# Side-chain replacements in a minibinder against an Aeromonas tetratricopeptide repeat protein

The target was a tetratricopeptide repeat protein from Aeromonas.

Target sequence: MTGEALRGAWLGLGSSYRTTGQYTEALAAFEQGLACFPNANEFKVFRAMVCYNLGRHKEGMESLLAVLAETTTAPDLIPYRRAMALYTTDLDRRW

Starting binder sequence: SLRRVKRLVREAYEEALREGKRLEREGYSGDEFGEEPAKSLADRLEDKAENLGLTPEELRQYQQEVIKLYKEVIKEAAKAQQ

The two are predicted to dock like this:
């Protein structure tokens, strides 16, 4: 048994559900993938896409921004990591 | 037919696993030799479905069998953890 096969199977299941319009099932599969592999950014990204499909646009945007803030190595984005992270808790945040 | 679709899905899955393990062992990135970056298992299964010339109905059946296959893999992984 390999963790790689399990990781791929959860992602594949969620993606197959998403591409066939079974968004609730896709969300559950990606959340199971994250439960098994908490640091796997692919699950975070695909879960955010499913959030969009479910009409949870703010949540999806916040999730993607969090991944970007955590993972970017782009020199013109690095200075803004803290600001991006602030908005991942509430994209509608005001001063 | 459904039997054909089931066979095609199983074969595509096993082929994708073998290629993925081979690339992983070799440290292959894909860009070093002008090849595409490593693809996910799901992408490989979709690519093979597109290359098989399936009718829309056969494609829907293929997708359902792929879902069943992933569920089996997950179930097997859970049993192996016991």
């Amino acid at each position: 048994m390999t963790g790689e096969a399990l990781r791929g199977a959860w992602l594949g299941l969620g993606s197959s559900y998403r591409t066939t319009g079974q968004y609730t099932e896709a969300l559950a599969a990606f959340e199971q993938g994250l439960a098994c592999f908490p640091n796997a950014n692919e699950f975070k990204v695909f879960r955010a896409m499913v959030c969009y499909n479910l009409g949870r646009h703010k949540e999806g945007m916040e999730s993607l921004l969090a991944v970007l803030a955590e993972t970017t190595t782009a020199p013109d984005l690095i200075p803004y990591r803290r600001a991006m992270a602030l908005y991942t808790t509430d994209l509608d945040r005001r001063w | 037919s459904l039997r054909r679709v089931k066979r095609l899905v199983r074969e595509a899955y096993e082929e994708a696993l073998r290629e993925g393990k081979r690339l992983e062992r070799e440290g292959y990135s894909g860009d070093e030799f002008g090849e595409e970056p490593a693809k996910s298992l799901a992408d490989r299964l979709e690519d093979k479905a597109e290359n098989l010339g399936l009718t829309p109905e056969e494609l829907r059946q293929y997708q359902q069998e792929v879902i069943k296959l992933y569920k089996e893999v997950i179930k097997e992984a859970a049993k192996a953890q016991q």

All structures and binding outcomes described here were computed rather than measured.

## 1. Glu35Lys and Gln81Met

The first trial combined the binder replacements Glu35Lys and Gln81Met, which improved predicted binding over the starting design. Position 35, in helix 2, made no stable target contact with either side chain. In helix 3, Gln81 had also lacked a partner, whereas Met81 lay against target Thr2, Gly3 and Leu6. This added packing plausibly helped, although neither replacement was tested alone. Both were carried forward, and the variant became the reference, the design against which further changes were judged.

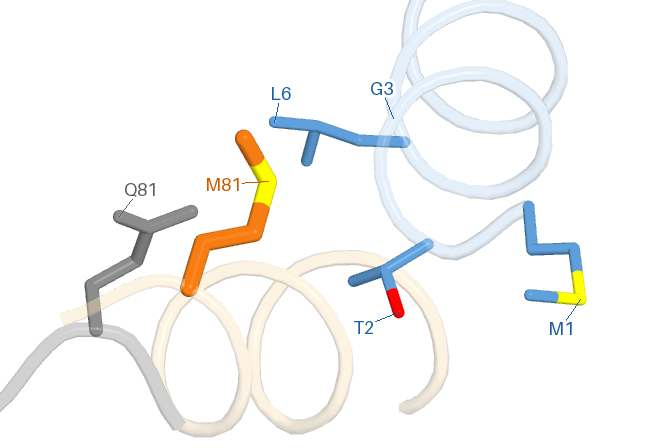
Gln81Met beside target Met1, Thr2, Gly3 and Leu6, with the old side chain in gray, the new one in orange and target residues in blue. The close-ups each come from a single predicted structure, whose polar contacts are dashed; the text follows the consensus of the predictions, so the two can differ.

## 2. Phe33Ala and Leu52Ala

Compared with the reference, Phe33Ala with Leu52Ala gave better predicted binding. Both replacements shortened hydrophobic side chains in helix 2. Neither position touched the target consistently before or after, so the contacts did not explain the gain. Both alanines entered the reference.

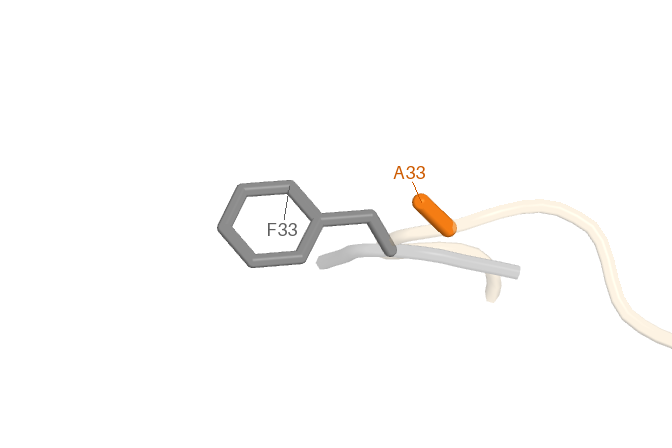
Phe33Ala, with no target residue near enough to be drawn.

## 3. Val66Ser and Ala77Asn

With Val66Ser and Ala77Asn, the binder was predicted to hold the target more loosely than the reference did. In helix 3, Ser66 lost the glancing contact of valine with target Ser16. Asn77 retained target Leu6 and added Thr2, while binder Val73 reached target Ala5. Placing a polar amide against a leucine may have been costly, as may the loss of the valine. Neither replacement was kept.

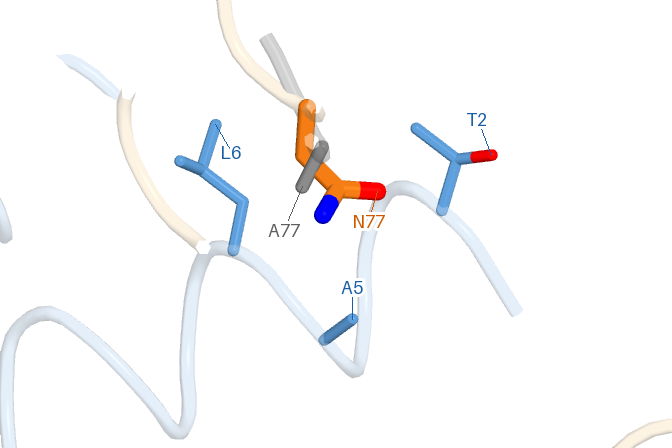
Ala77Asn beside target Thr2, Ala5 and Leu6.

## 4. Gly30Glu

The binder bearing Gly30Glu was expected to bind about as well as the reference. Neither residue at this helix 2 position formed a lasting target contact, so the added carboxylate apparently had little to act on. Gly30 was retained.

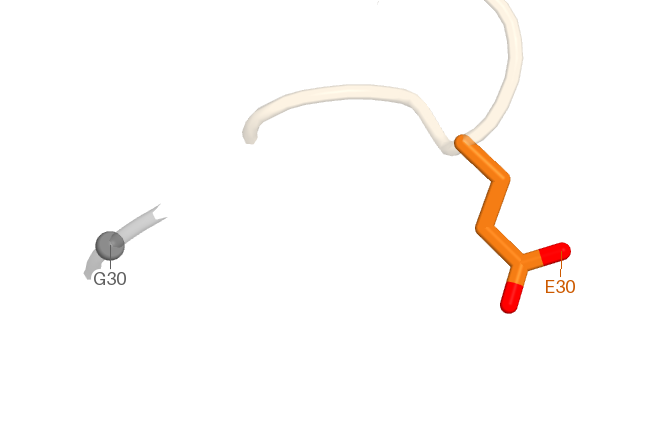
Gly30Glu, with the old binder superimposed on the new pose and no target residue close enough to show.

## 5. Ile67Val and Ile74Met

The modelled interaction of the variant with Ile67Val and Ile74Met was far weaker than that of the reference. In helix 3, Ile67 had covered target Leu13, Ser16 and Tyr17, and Ile74 had covered target Leu6, Ala9, Trp10 and Leu13. The variant could not be placed reliably on the target, leaving its contacts unknown. Reshaping two side chains over this largely hydrophobic surface probably spoiled the fit, and both isoleucines were retained.

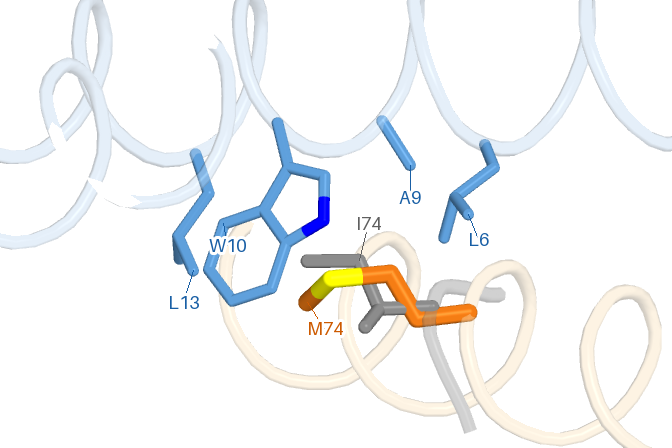
Ile74Met with target Leu6, Ala9, Trp10 and Leu13.

## 6. Gln63Tyr and Ala77Thr

The variant with Gln63Tyr and Ala77Thr was dropped, as its predicted binding was worse than that of the reference. In helix 3, Gln63 had rested on target Thr20, which Tyr63 only grazed. Thr77 kept target Leu6 and gained Thr2, as Asn77 had. The two trials suggested that a polar group suited position 77 poorly, although a second replacement confounded each.

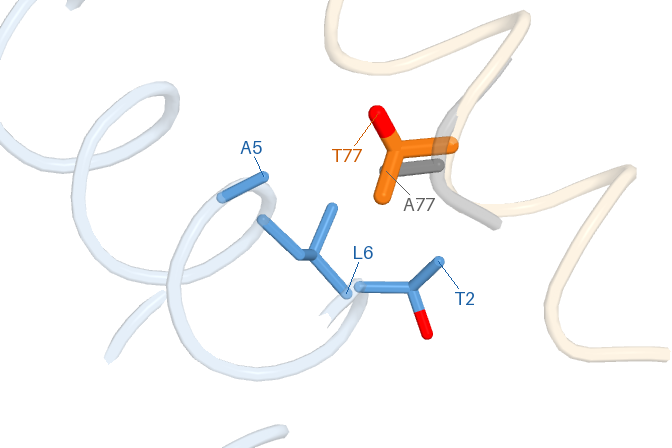
Ala77Thr beside target Thr2, Ala5 and Leu6.

## 7. Ile74Val

This trial examined Ile74Val alone, which worsened predicted binding relative to the reference. Valine, one carbon smaller, still met target Ala9 and Trp10 but no longer reached Leu6 or Leu13. A new contact between binder Ala77 and target Ala5 did not compensate. The full length of isoleucine appeared necessary to bridge the two target leucines, and Ile74 stayed.

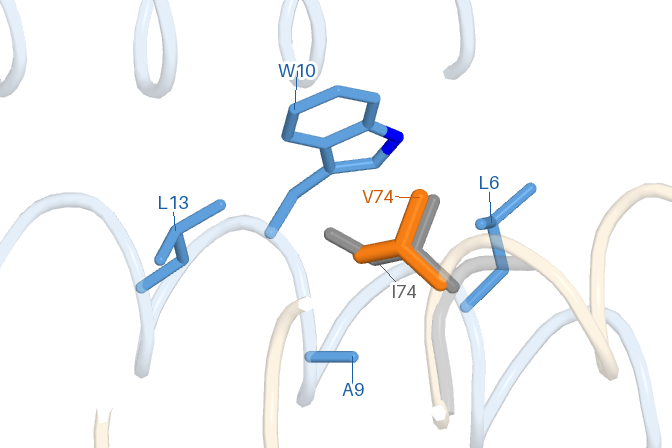
Ile74Val with target Leu6, Ala9, Trp10 and Leu13.

## 8. Ile74Phe

Against the reference, Ile74Phe gave far worse computed binding. Isoleucine had fitted among target Leu6, Ala9, Trp10 and Leu13, but the phenylalanine variant yielded no dependable model of the complex. The rigid ring was probably too bulky for this site, implying that hydrophobicity alone was insufficient. The replacement was discarded.

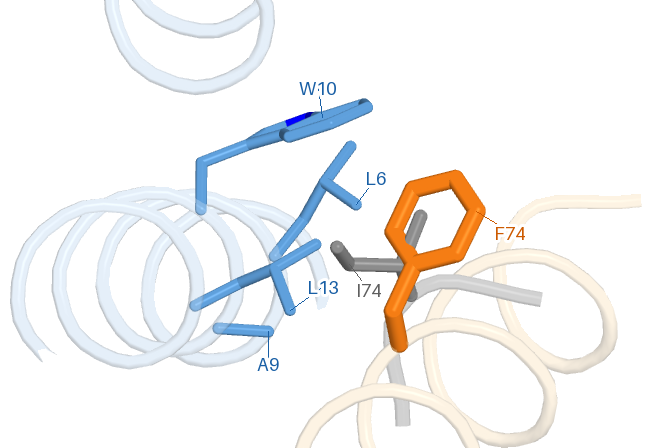
Ile74Phe with target Leu6, Ala9, Trp10 and Leu13.

## 9. Leu23Glu and Tyr70Phe

With Leu23Glu and Tyr70Phe, the binder was predicted to hold the target much as the reference did. Position 23, in helix 1, had no persistent target contact in either form. In helix 3, Phe70 covered target Ala9, Gly12 and Leu13 just as tyrosine had. The ring, lying over the small alanine and glycine, therefore seemed to matter more than the hydroxyl. The reference was unchanged.

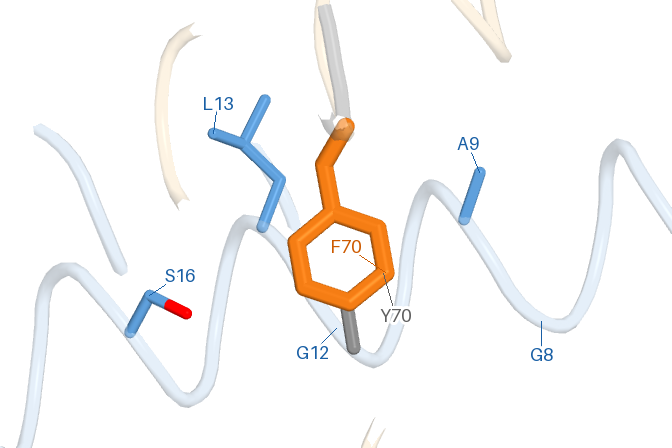
Tyr70Phe with target Gly8, Ala9, Gly12, Leu13 and Ser16.

## 10. Ile67Val and Lys71Asp

The binder bearing Ile67Val and Lys71Asp was expected to bind far less well than the reference. Val67 kept target Leu13 and Tyr17 but lost Ser16. One turn along helix 3, Lys71 had lain against target Leu13 and hydrogen-bonded to Tyr17, whereas Asp71 lost that bond and scarcely reached the leucine. Aspartate lacks the long aliphatic stem of lysine and probably brought charge too near this hydrophobic patch. The two effects were not separated, and neither replacement was kept.

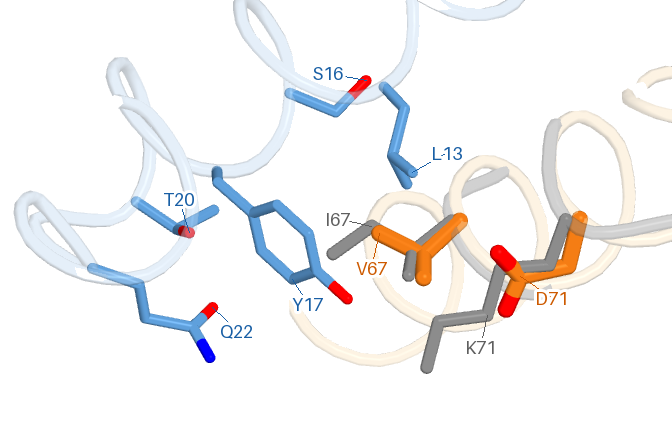
Ile67Val and Lys71Asp with target Leu13, Ser16, Tyr17, Thr20 and Gln22.

## 11. Ala77Met and Met81Leu

The modelled interaction of the variant with Ala77Met and Met81Leu kept roughly the strength of the reference. Met77 added target Thr2 and Ala5 to the existing Leu6 contact, while Leu81 held target Thr2 but gave up Gly3 and Leu6. Packing gained at one position may have offset packing lost at the other. The pair was not adopted.

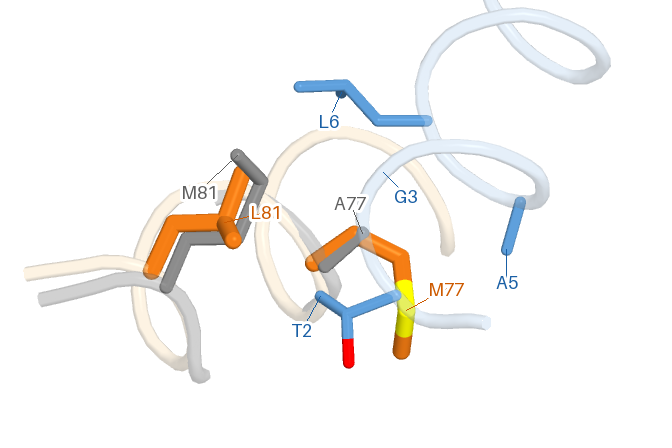
Ala77Met and Met81Leu with target Thr2, Gly3, Ala5 and Leu6.

## 12. Pro37Phe

The Pro37Phe variant was kept as the new reference, with far better predicted binding. Pro37, in helix 2, had made no stable target contact, whereas Phe37 sat against target Ala5. Binder Gly30 also gained a backbone-to-backbone hydrogen bond with target Met1, and binder Asp31 came against target Glu4 despite their like charges. The ring supplied nonpolar surface, and removing a proline may also have let helix 2 settle closer to the target.

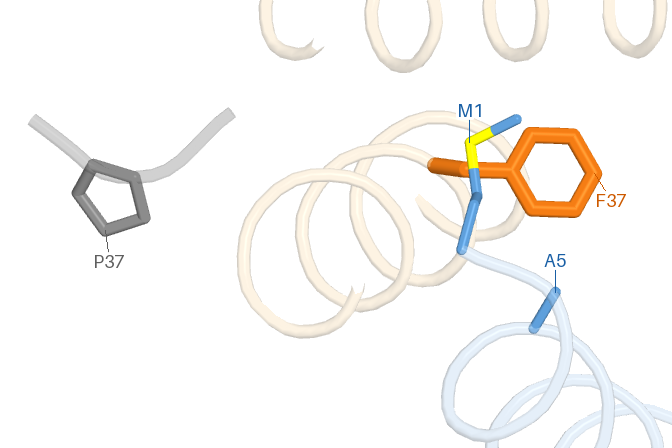
Pro37Phe with target Met1 and Ala5, the old binder being superimposed on the new pose.

## 13. Glu24Met and Tyr70Val

This trial paired Glu24Met with Tyr70Val, which greatly worsened predicted binding. In the reference, Glu24 of helix 1 had touched target Met1, and Tyr70 had covered target Ala9, Gly12 and Leu13. No trustworthy binding arrangement emerged for the variant. Valine probably could not fill the space that either aromatic ring had occupied, although the change at position 24 may have contributed. Both were discarded.

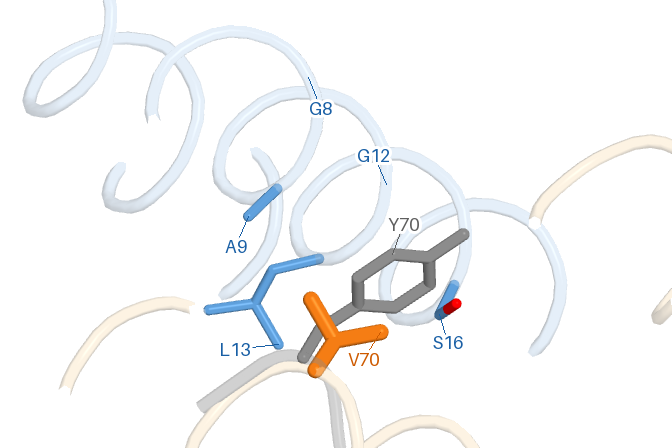
Tyr70Val with target Gly8, Ala9, Gly12, Leu13 and Ser16.

## 14. Gln63Tyr and Ala80Gln

Relative to the reference, Gln63Tyr with Ala80Gln gave about equivalent computed binding. Tyr63 contacted target Thr19 as well as Thr20, and Gln80 exchanged the packing of alanine against target Thr2 for a hydrogen bond. These changes, at opposite ends of the helix 3 contact surface, brought no net benefit and were not kept. The apparent tolerance of Tyr63 pointed toward Thr77 as the liability in trial 6, although the reference had since changed.

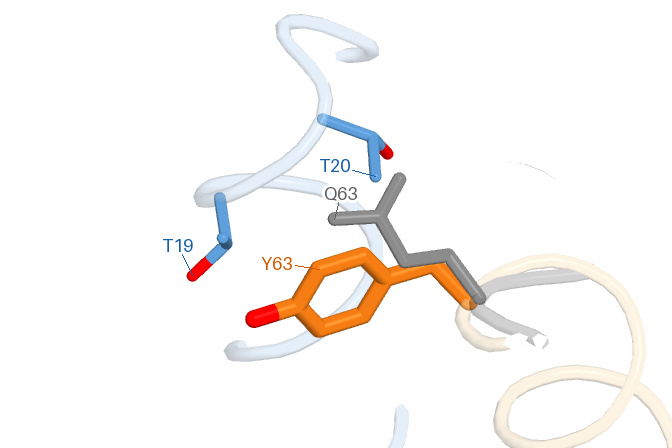
Gln63Tyr beside target Thr19 and Thr20.

## 15. Gly34Met

With Gly34Met, the binder was predicted to hold the target far more loosely than the reference did. Gly34, in helix 2, had only brushed target Met1, Glu4 and Ala5. Met34 pressed against the latter two, and binder Asp31 gained a hydrogen bond to the backbone of target Met1. However, that methionine lost its packing with binder Glu24 and Ala33 and its backbone bond with binder Gly30. The added side chain seemed to disturb a close fit, and glycine was retained.

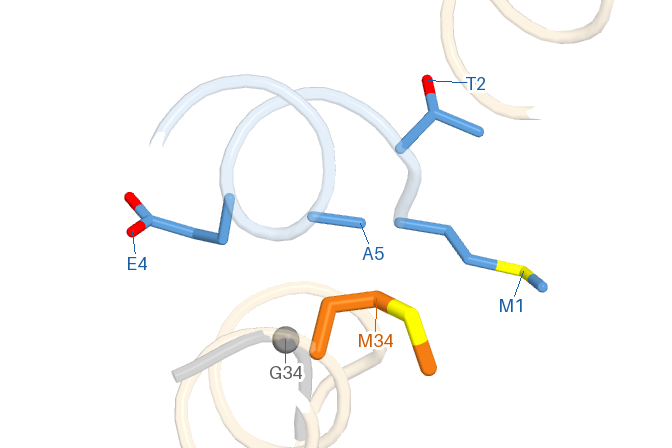
Gly34Met with target Met1, Thr2, Glu4 and Ala5.

## 16. Gly34Leu

The binder bearing Gly34Leu was expected to bind far less well than the reference. Leu34 made fuller contact with target Met1 and Glu4 than glycine had, but binder Glu24, Gly30 and Ala33 again lost their interactions with target Met1. The same losses with two differently shaped side chains suggested that the position had little room for bulk. Gly34 stayed.

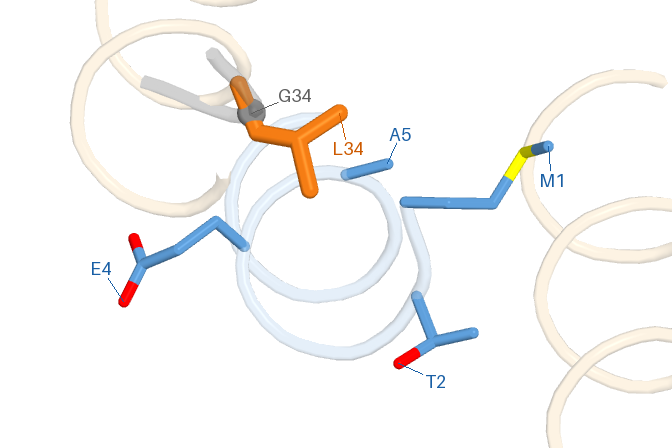
Gly34Leu with target Met1, Thr2, Glu4 and Ala5.

## 17. Ile74Met

The modelled interaction of the Ile74Met variant was far weaker than that of the reference. Like isoleucine, Met74 contacted target Leu6, Ala9, Trp10 and Leu13, so its immediate partners did not explain the result. Farther away, target Met1 gained a contact with binder Phe37 but lost those with binder Glu24, Gly30 and Ala33. The longer, unbranched side chain may have shifted how the binder sat. The replacement was not kept.

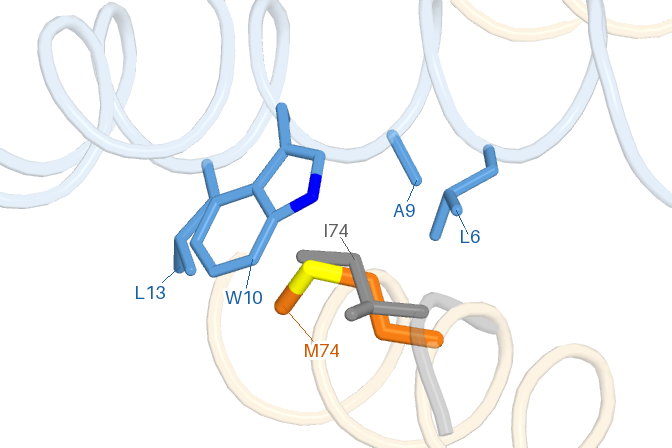
Ile74Met with target Leu6, Ala9, Trp10 and Leu13.

## Final design and predicted preferences of the target

The best design came from trial 12 and carried Phe33Ala, Glu35Lys, Pro37Phe, Leu52Ala and Gln81Met. It was predicted to bind far better than the starting design, and its interface was modelled with confidence.

Final binder sequence: SLRRVKRLVREAYEEALREGKRLEREGYSGDEAGKEFAKSLADRLEDKAENAGLTPEELRQYQQEVIKLYKEVIKEAAKAMQ

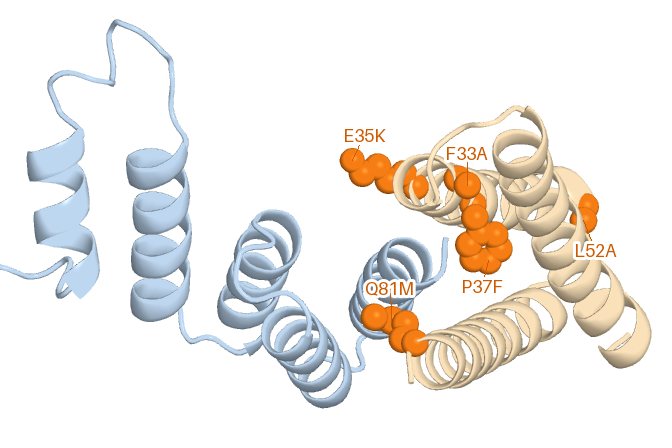
The final complex, with the target in pale blue, the binder in pale orange and side chains that differ from the start as orange spheres.

The predictions favored closely fitted nonpolar packing from binder helix 3 over target Leu6, Ala9, Trp10 and Leu13. Binder position 74 preferred isoleucine to valine, methionine or phenylalanine, each tested alone. Paired replacements supported, less directly, an aromatic ring at 70, isoleucine at 67 with a lysine at 71 reaching target Tyr17, a nonpolar residue at 77, and methionine at 81.

In helix 2, the predictions favored phenylalanine at 37, against target Ala5, and glycine at 34, which apparently left room for binder Glu24, Gly30 and Ala33 to engage target Met1. They argued against proline at 37 and bulk at 34 and, more tentatively, against valine at 70, aspartate at 71 and polar residues at 77. Extra contact at one position was not enough to improve predicted binding when it came at the expense of the fit elsewhere.